# Fitting a Helical Minibinder to Ferredoxin

This site on ferredoxin poses a mixed chemical problem. Its loops expose both hydrophobic side chains and polar backbone, while a neighboring helical stretch presents acids and aromatic rings. A binder must cover the greasy surfaces while compensating polar groups for the water they lose.

The target sequence is: MEQNFNVTIRLNGKTQTFSCSSDQTIISGAESAGIELPSSCCAGLCTTCAARLSEGKIDQPDAMGIKPELQDEGYVLLCVAYPRSDLSIEAGQEDALYEAQFGQYQK

The starting binder, 86 residues long, is: SDRFYEQFIAQMRRQFERNGANRDFAEKIKERFKDFFDQPNLREGLKEFKRELMEIIDKEVPEEIREIAKDILEFFFDIIERRFNR

This is the structural model for those sequences.
Amino acid sequence: MEQNFNVTIRLNGKTQTFSCSSDQTIISGAESAGIELPSSCCAGLCTTCAARLSEGKIDQPDAMGIKPELQDEGYVLLCVAYPRSDLSIEAGQEDALYEAQFGQYQK
Amino acid sequence: SDRFYEQFIAQMRRQFERNGANRDFAEKIKERFKDFFDQPNLREGLKEFKRELMEIIDKEVPEEIREIAKDILEFFFDIIERRFNR
């Protein structure tokens, strides 16, 4: 059964809310609402659409570009993530994800 | 031909270049993965291929970035293994 959830997204200091179906990706829901979010390949390997989930639940079985333990910490690839509740998300987190995955090797 | 593998190679190159690997190394790794993905029995050759690439890192990557280069490579091999298990 299809459900619709309210998604609140913060990007560059702006907050926007849109409705997203449980059967569509968060990027697709944003596009349907006329909201532009960072995205690129939409295959789950590119991290351009990386975000951090602060509230709610998602399902992202194809999010291969995020280590499993970081998925558990709330990192999301919006291009392959499906909402499973109302969500609060901080978009534009590609650099934060990189730091979380590889930052221990930086100066 | 697989769009997954094309994106895999592109993202791996991006991570190596972002972390200071020179372009000659990044291009060599790209070509080795292209050759590997063209083989018919990918699952059977994965372990040896990984060993070969780790040896290339030991020989050709500056010591200062060798550990992150290996961690990047391990990250991408883990992606392949997770895909095989789906």

All structures and binding effects described here are computed, with none measured experimentally.

## The target's loops and aromatic rings

Round 1 puts leucine in place of Phe4, methionine in place of Phe75 and alanine in place of Arg82. On the target, Phe4 touches Leu45; Phe75 lies against Gly65, Lys67, Gln101 and Phe102; and Arg82 meets Met64 and Pro68, hydrogen bonding to the Met64 backbone. The result is a large predicted loss. No reliable bound arrangement emerges, so no single replacement can be blamed.

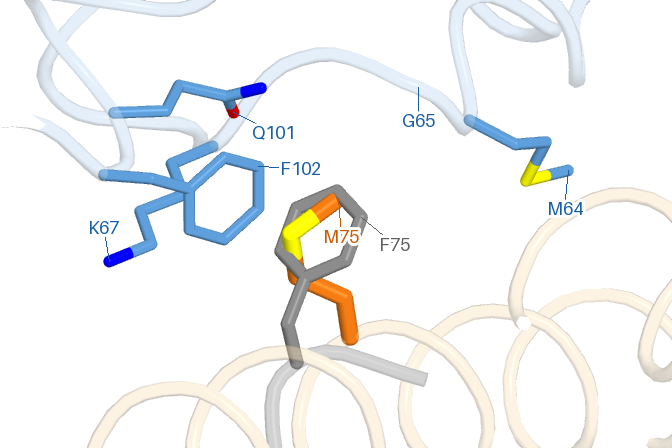
Methionine (orange) in place of the binder's Phe75 (gray), with target residues including Gly65, Lys67 and Phe102 in blue. Here and below, any dashes link polar atoms that lie close in one sampled model; the text counts only contacts that most of the models share.

Round 2 tries alanine in place of Gln7, which rests on the target's Cys41. Predicted binding is about the same, and the starting design stays. Alanine reaches both Cys41 and Leu45, suggesting that the amide is dispensable.

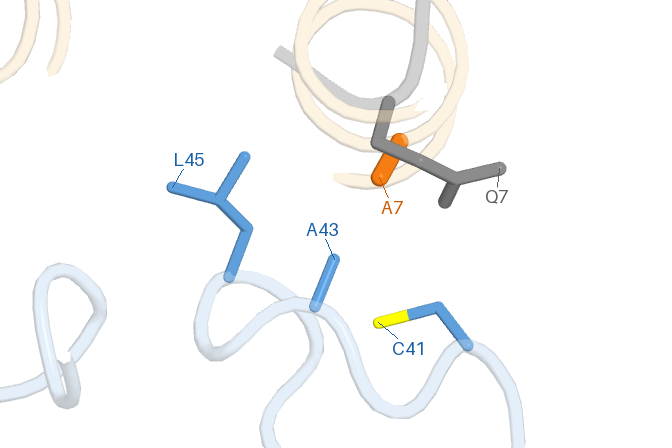
Alanine in place of Gln7, beside the target's Cys41, Ala43 and Leu45.

Round 3 combines glutamate in place of Arg18, threonine in place of Ile72 and methionine in place of Phe75. Arg18 pairs with the target's Asp95 and touches Tyr98, while the other two share its Phe102. The set is predicted to impair binding severely. The complex cannot be modelled with confidence, though charge repulsion and reduced hydrophobic cover are plausible causes.

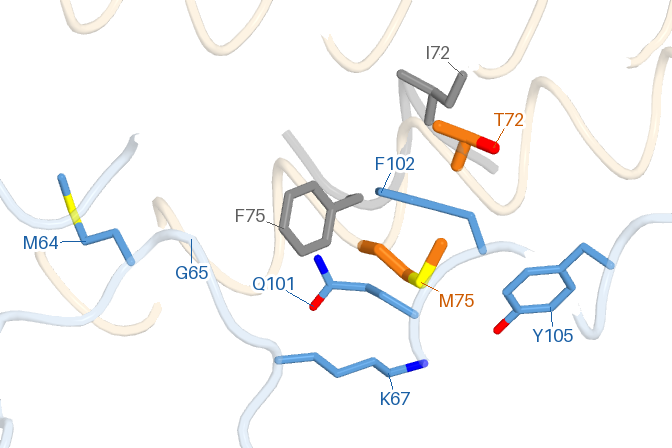
Methionine in place of Phe75 and threonine in place of Ile72, near the target's Lys67, Phe102 and Tyr105.

Round 4 puts leucine in place of Met12, which has no lasting target contact, and alanine in place of Asn19, which hydrogen bonds to the target's Tyr98 and Gln106. A predicted gain makes this the best design so far. Ala19 bonds to Tyr98 through its backbone, and the binder's Gln11 gains a hydrogen bond to the target's Thr47, although Arg82 loses its bond to Met64. Both new residues favor helices and may steady the binder's first helix, but their effects cannot be separated.

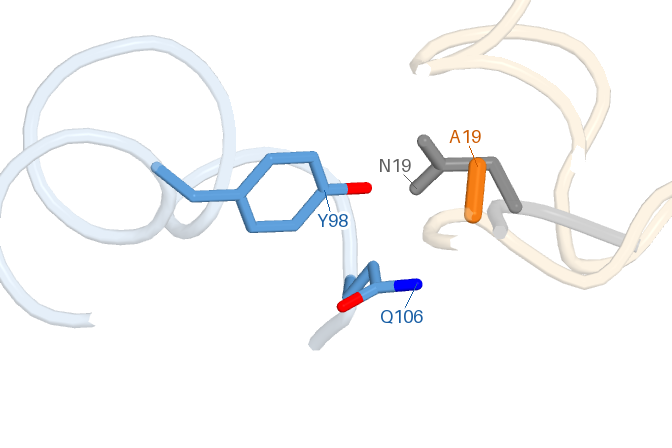
Alanine in place of Asn19, with the target's Tyr98 and Gln106.

Round 5 tests phenylalanine in place of Arg18 and histidine in place of Phe75. Arg18 now pairs with the target's Glu94 and Asp95, while Phe75 covers its Gly65, Ile66, Lys67 and Phe102. A large predicted loss follows. Phe18 touches Tyr98 but forms no salt bridges, and His75 lacks the Ile66 contact; either change could be costly.

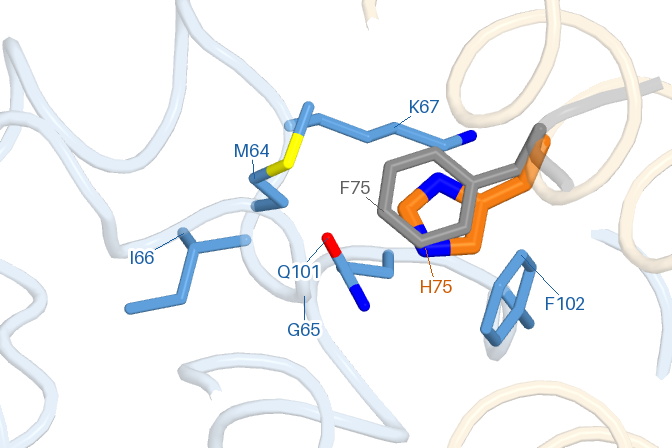
Histidine in place of Phe75, among the target's Gly65, Ile66, Lys67 and Phe102.

## Along the binder's fourth helix

Round 6 introduces arginine in place of Ala19, valine in place of Ile68 and valine in place of Phe75. On the target, Ala19 bonds to Tyr98, Ile68 touches Tyr98, Phe102 and Gln106, and Phe75 spans the Gly65 loop and Phe102. Together they are predicted to diminish binding greatly. No dependable structure is available to show why.

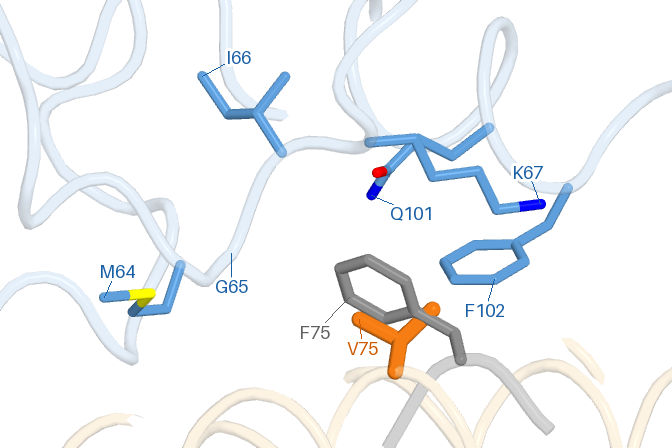
Valine in place of Phe75, facing the target's Gly65, Lys67 and Phe102.

Round 7 takes only valine in place of Ile68, the neighbor of the target's Tyr98, Phe102 and Gln106. It is predicted to improve binding and is kept. Valine sits against Phe102 and Tyr105, where its smaller bulk may fit more comfortably. The previous loss therefore probably involves position 19, position 75 or both.

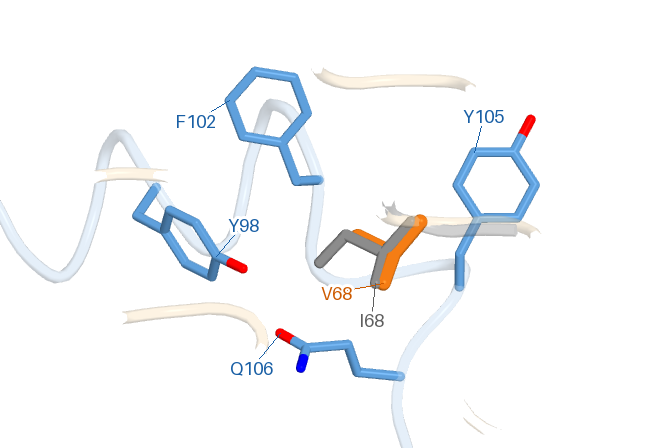
Valine in place of Ile68, with the target's Tyr98, Phe102, Tyr105 and Gln106.

Round 8 isolates histidine in place of Phe75, whose ring covers the target's Gly65, Ile66, Lys67 and Phe102. The predicted loss is large, and phenylalanine stays. The binder's placement becomes uncertain, suggesting that this version of the interface accommodates the smaller, more polar ring poorly.

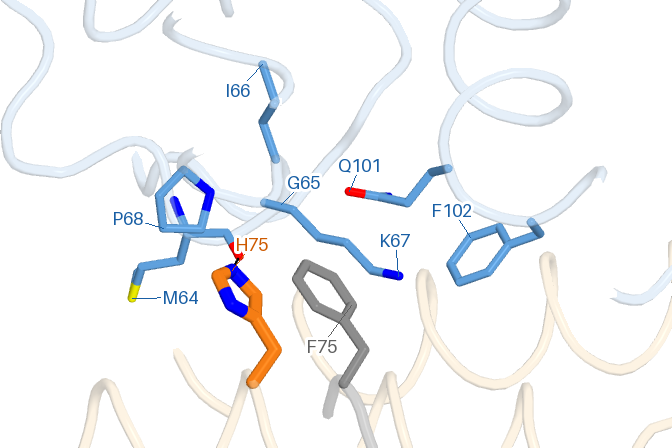
Histidine in place of Phe75, near the target's Gly65, Lys67, Pro68 and Phe102.

Round 9 sets alanine in place of Asp71, which forms a salt bridge with the target's Lys67 and touches Tyr105. This is predicted to boost binding and is carried forward. Alanine keeps only the Tyr105 contact. Its helix preference and easier burial beside a ring may outweigh the missing salt bridge.

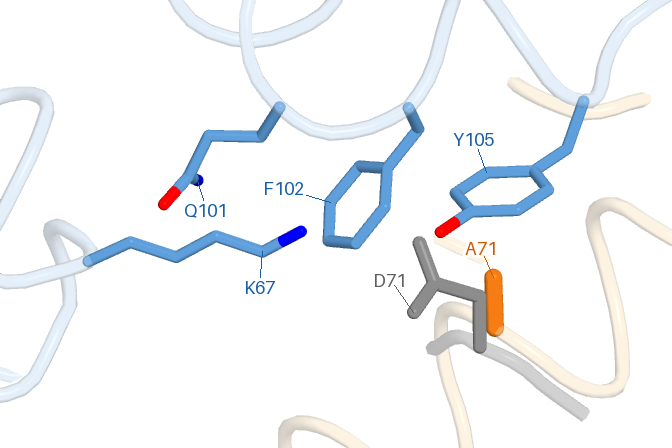
Alanine in place of Asp71, beside the target's Lys67 and Tyr105.

## Across both contact helices

Round 10 pairs aspartate in place of Gln15 with glutamine in place of Arg82. Gln15 only grazes the target's Thr47, Tyr98 and Phe102, as Arg82 does Met64. Predicted binding hardly moves, and neither is kept. Asp15 rests on Tyr98 while Gln82 makes no lasting contact, so small effects may cancel.

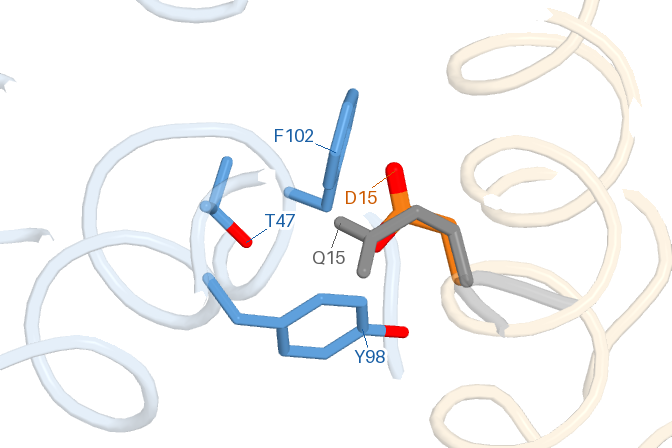
Aspartate in place of Gln15, with the target's Thr47, Tyr98 and Phe102.

Round 11 uses leucine in place of Phe4, leucine in place of Gln15 and serine in place of the binder's Glu64. Phe4 touches the target's Leu45 and Met64, Gln15 brushes Thr47, Tyr98 and Phe102, and Glu64 skims Lys107. With no clear predicted change, the best design so far stands. Leu4 keeps both partners and Leu15 settles against Tyr98 and Phe102, perhaps offset by losses elsewhere, including Ala19's hydrogen bond.

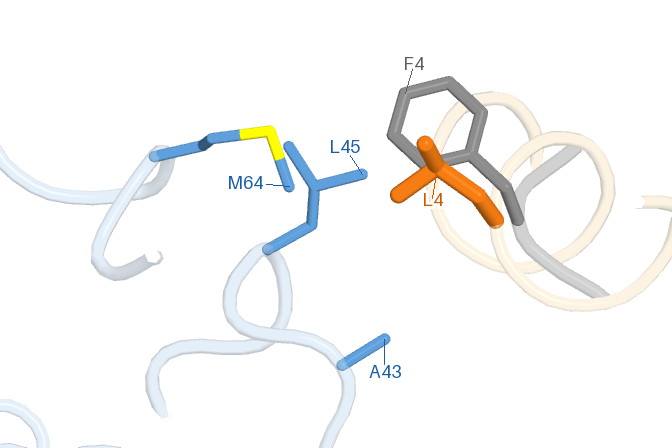
Leucine in place of Phe4, near the target's Ala43, Leu45 and Met64.

Round 12 brings alanine in place of Gln7, lysine in place of Arg14 and histidine in place of Phe75. On the target, Gln7 touches Cys41, Arg14 pairs with Glu94, and Phe75 covers the Gly65 loop and Phe102. The outcome is a predicted gain, and all three are kept. Ala7 meets Leu45, Lys14 preserves the salt bridge, and His75 hydrogen bonds to the Gly65 backbone while touching Lys67 and Phe102. The binder's Arg82 also regains its hold on Met64 and Pro68.

Histidine may pay off only when its surroundings let it make that hydrogen bond. This design differs from that of round 8 by Ala7, Lys14 and Ala71, and which of them matters is unresolved.

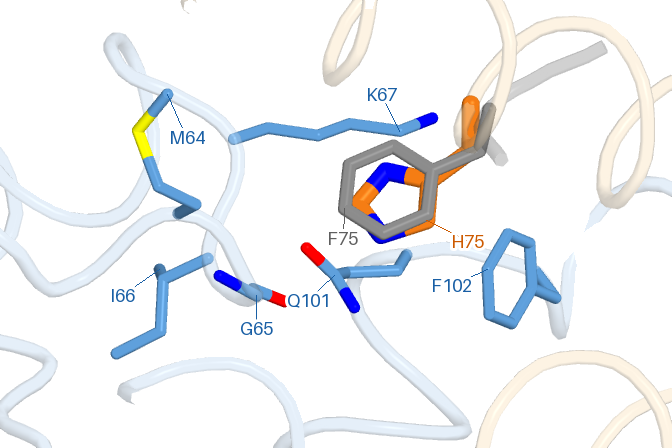
Histidine in place of Phe75, with the target's Met64, Gly65, Lys67 and Phe102.

## The periphery, the Gly65 loop and the acidic patch

Round 13 places glutamate in place of Arg23, a second-helix residue with no regular target partner. The prediction is essentially unchanged, and arginine stays. The binder's Lys14 adds a hydrogen bond to the target's Thr48, but Glu23 makes no lasting contact, which probably explains the indifference.

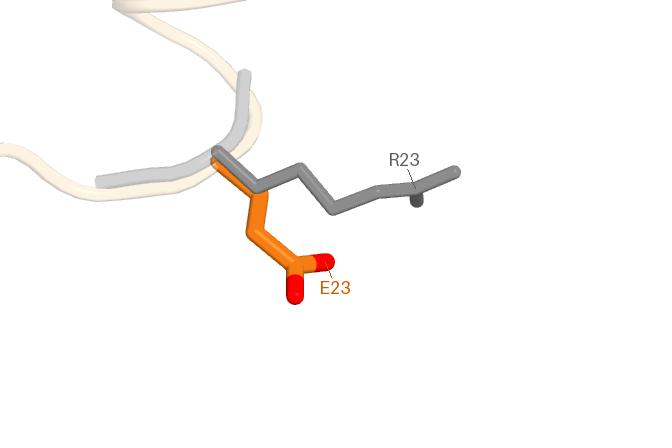
Glutamate in place of Arg23, with no target residue near enough to draw.

Round 14 tries leucine in place of His75, which bonds to the target's Gly65 and touches Lys67 and Phe102. It is predicted to impair binding. Leucine retains only Phe102, probably because it offers the loop neither a flat ring nor a side-chain hydrogen bond.

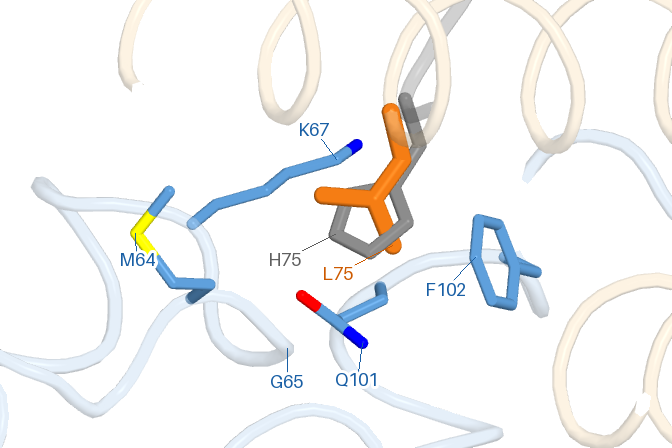
Leucine in place of His75, beside the target's Gly65, Lys67 and Phe102.

Round 15 combines leucine in place of Phe4, arginine in place of Lys14 and leucine in place of His75. The old residues engage the target's Leu45, Glu94, and Gly65 loop with Phe102, respectively. A predicted loss results. Leu4 and Arg14 keep their partners, but Leu75 makes only glancing contact, and the binder's Arg86 loses its salt bridge to the target's Asp62. Given round 14, position 75 is the likeliest cause.

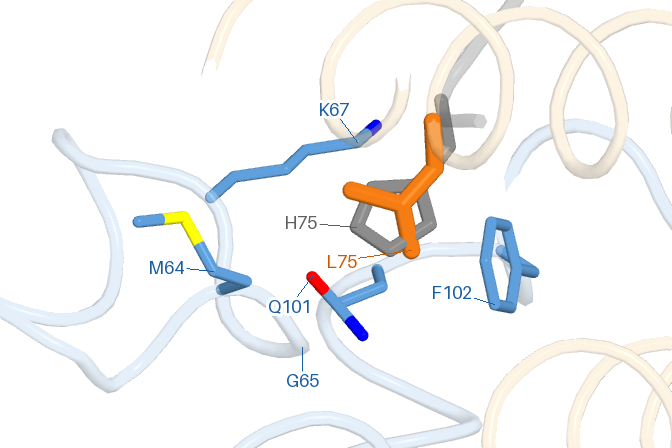
Leucine in place of His75, near the target's Met64, Gly65, Lys67, Gln101 and Phe102.

Round 16 puts glutamate in place of Lys14, the salt-bridge partner of the target's Glu94. The replacement is predicted to diminish binding. Two negative charges now lie close together and presumably repel, even though the binder's Arg18 picks up Glu94.

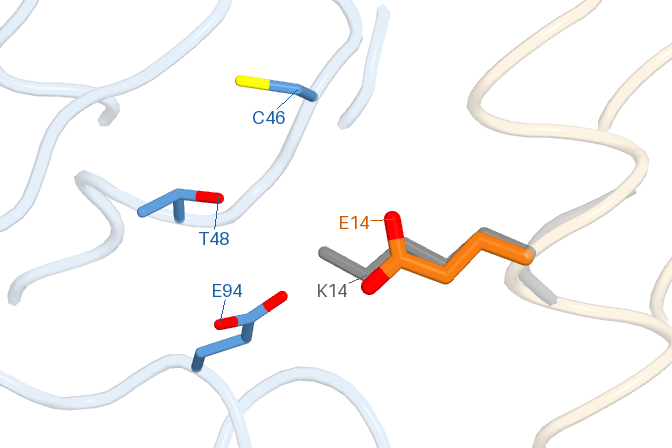
Glutamate in place of Lys14, with the target's Cys46, Thr48 and Glu94.

## The whole interface

The best design overall comes from round 12 and shows a large predicted gain over the start. It carries Ala7, Leu12, Lys14, Ala19, Val68, Ala71 and His75.

Its sequence is: SDRFYEAFIAQLRKQFERAGANRDFAEKIKERFKDFFDQPNLREGLKEFKRELMEIIDKEVPEEIREVAKAILEHFFDIIERRFNR

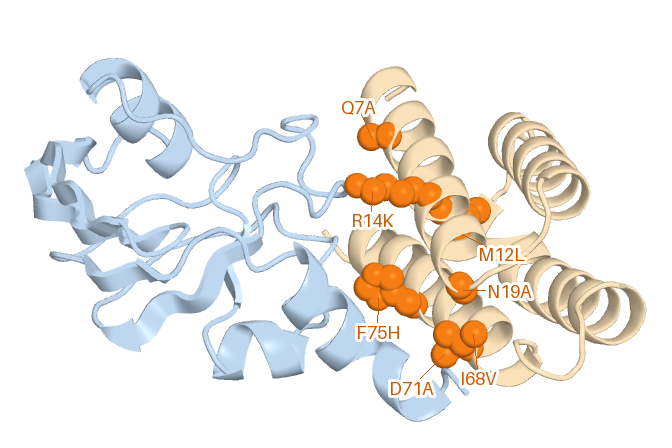
The final complex, with the target pale blue, the binder pale orange and the side chains that differ from the start as orange spheres.

On the binder's first helix, the predictions favor positive charges at 14 and 18, facing the target's Glu94 and Asp95. A hydrophobic residue at 4 covers the target's Leu45, and glutamine at 11 bonds to its Thr47. Alanine at 19 is favored together with leucine at 12.

On the fourth helix, they favor small nonpolar residues at 68 and 71 against the target's Tyr105. Isoleucines at 72 and 79 cover its Phe102, Leu45 and Met64, while arginines at 82 and nearby 86 engage the Met64 backbone and Asp62, though these roles are not tested singly. Position 75 does best with a ring: phenylalanine, or histidine where it can bond to the target's Gly65. The predictions argue against an aliphatic residue at 75, an acid at 14 and, less directly, removing the positive charge at 18.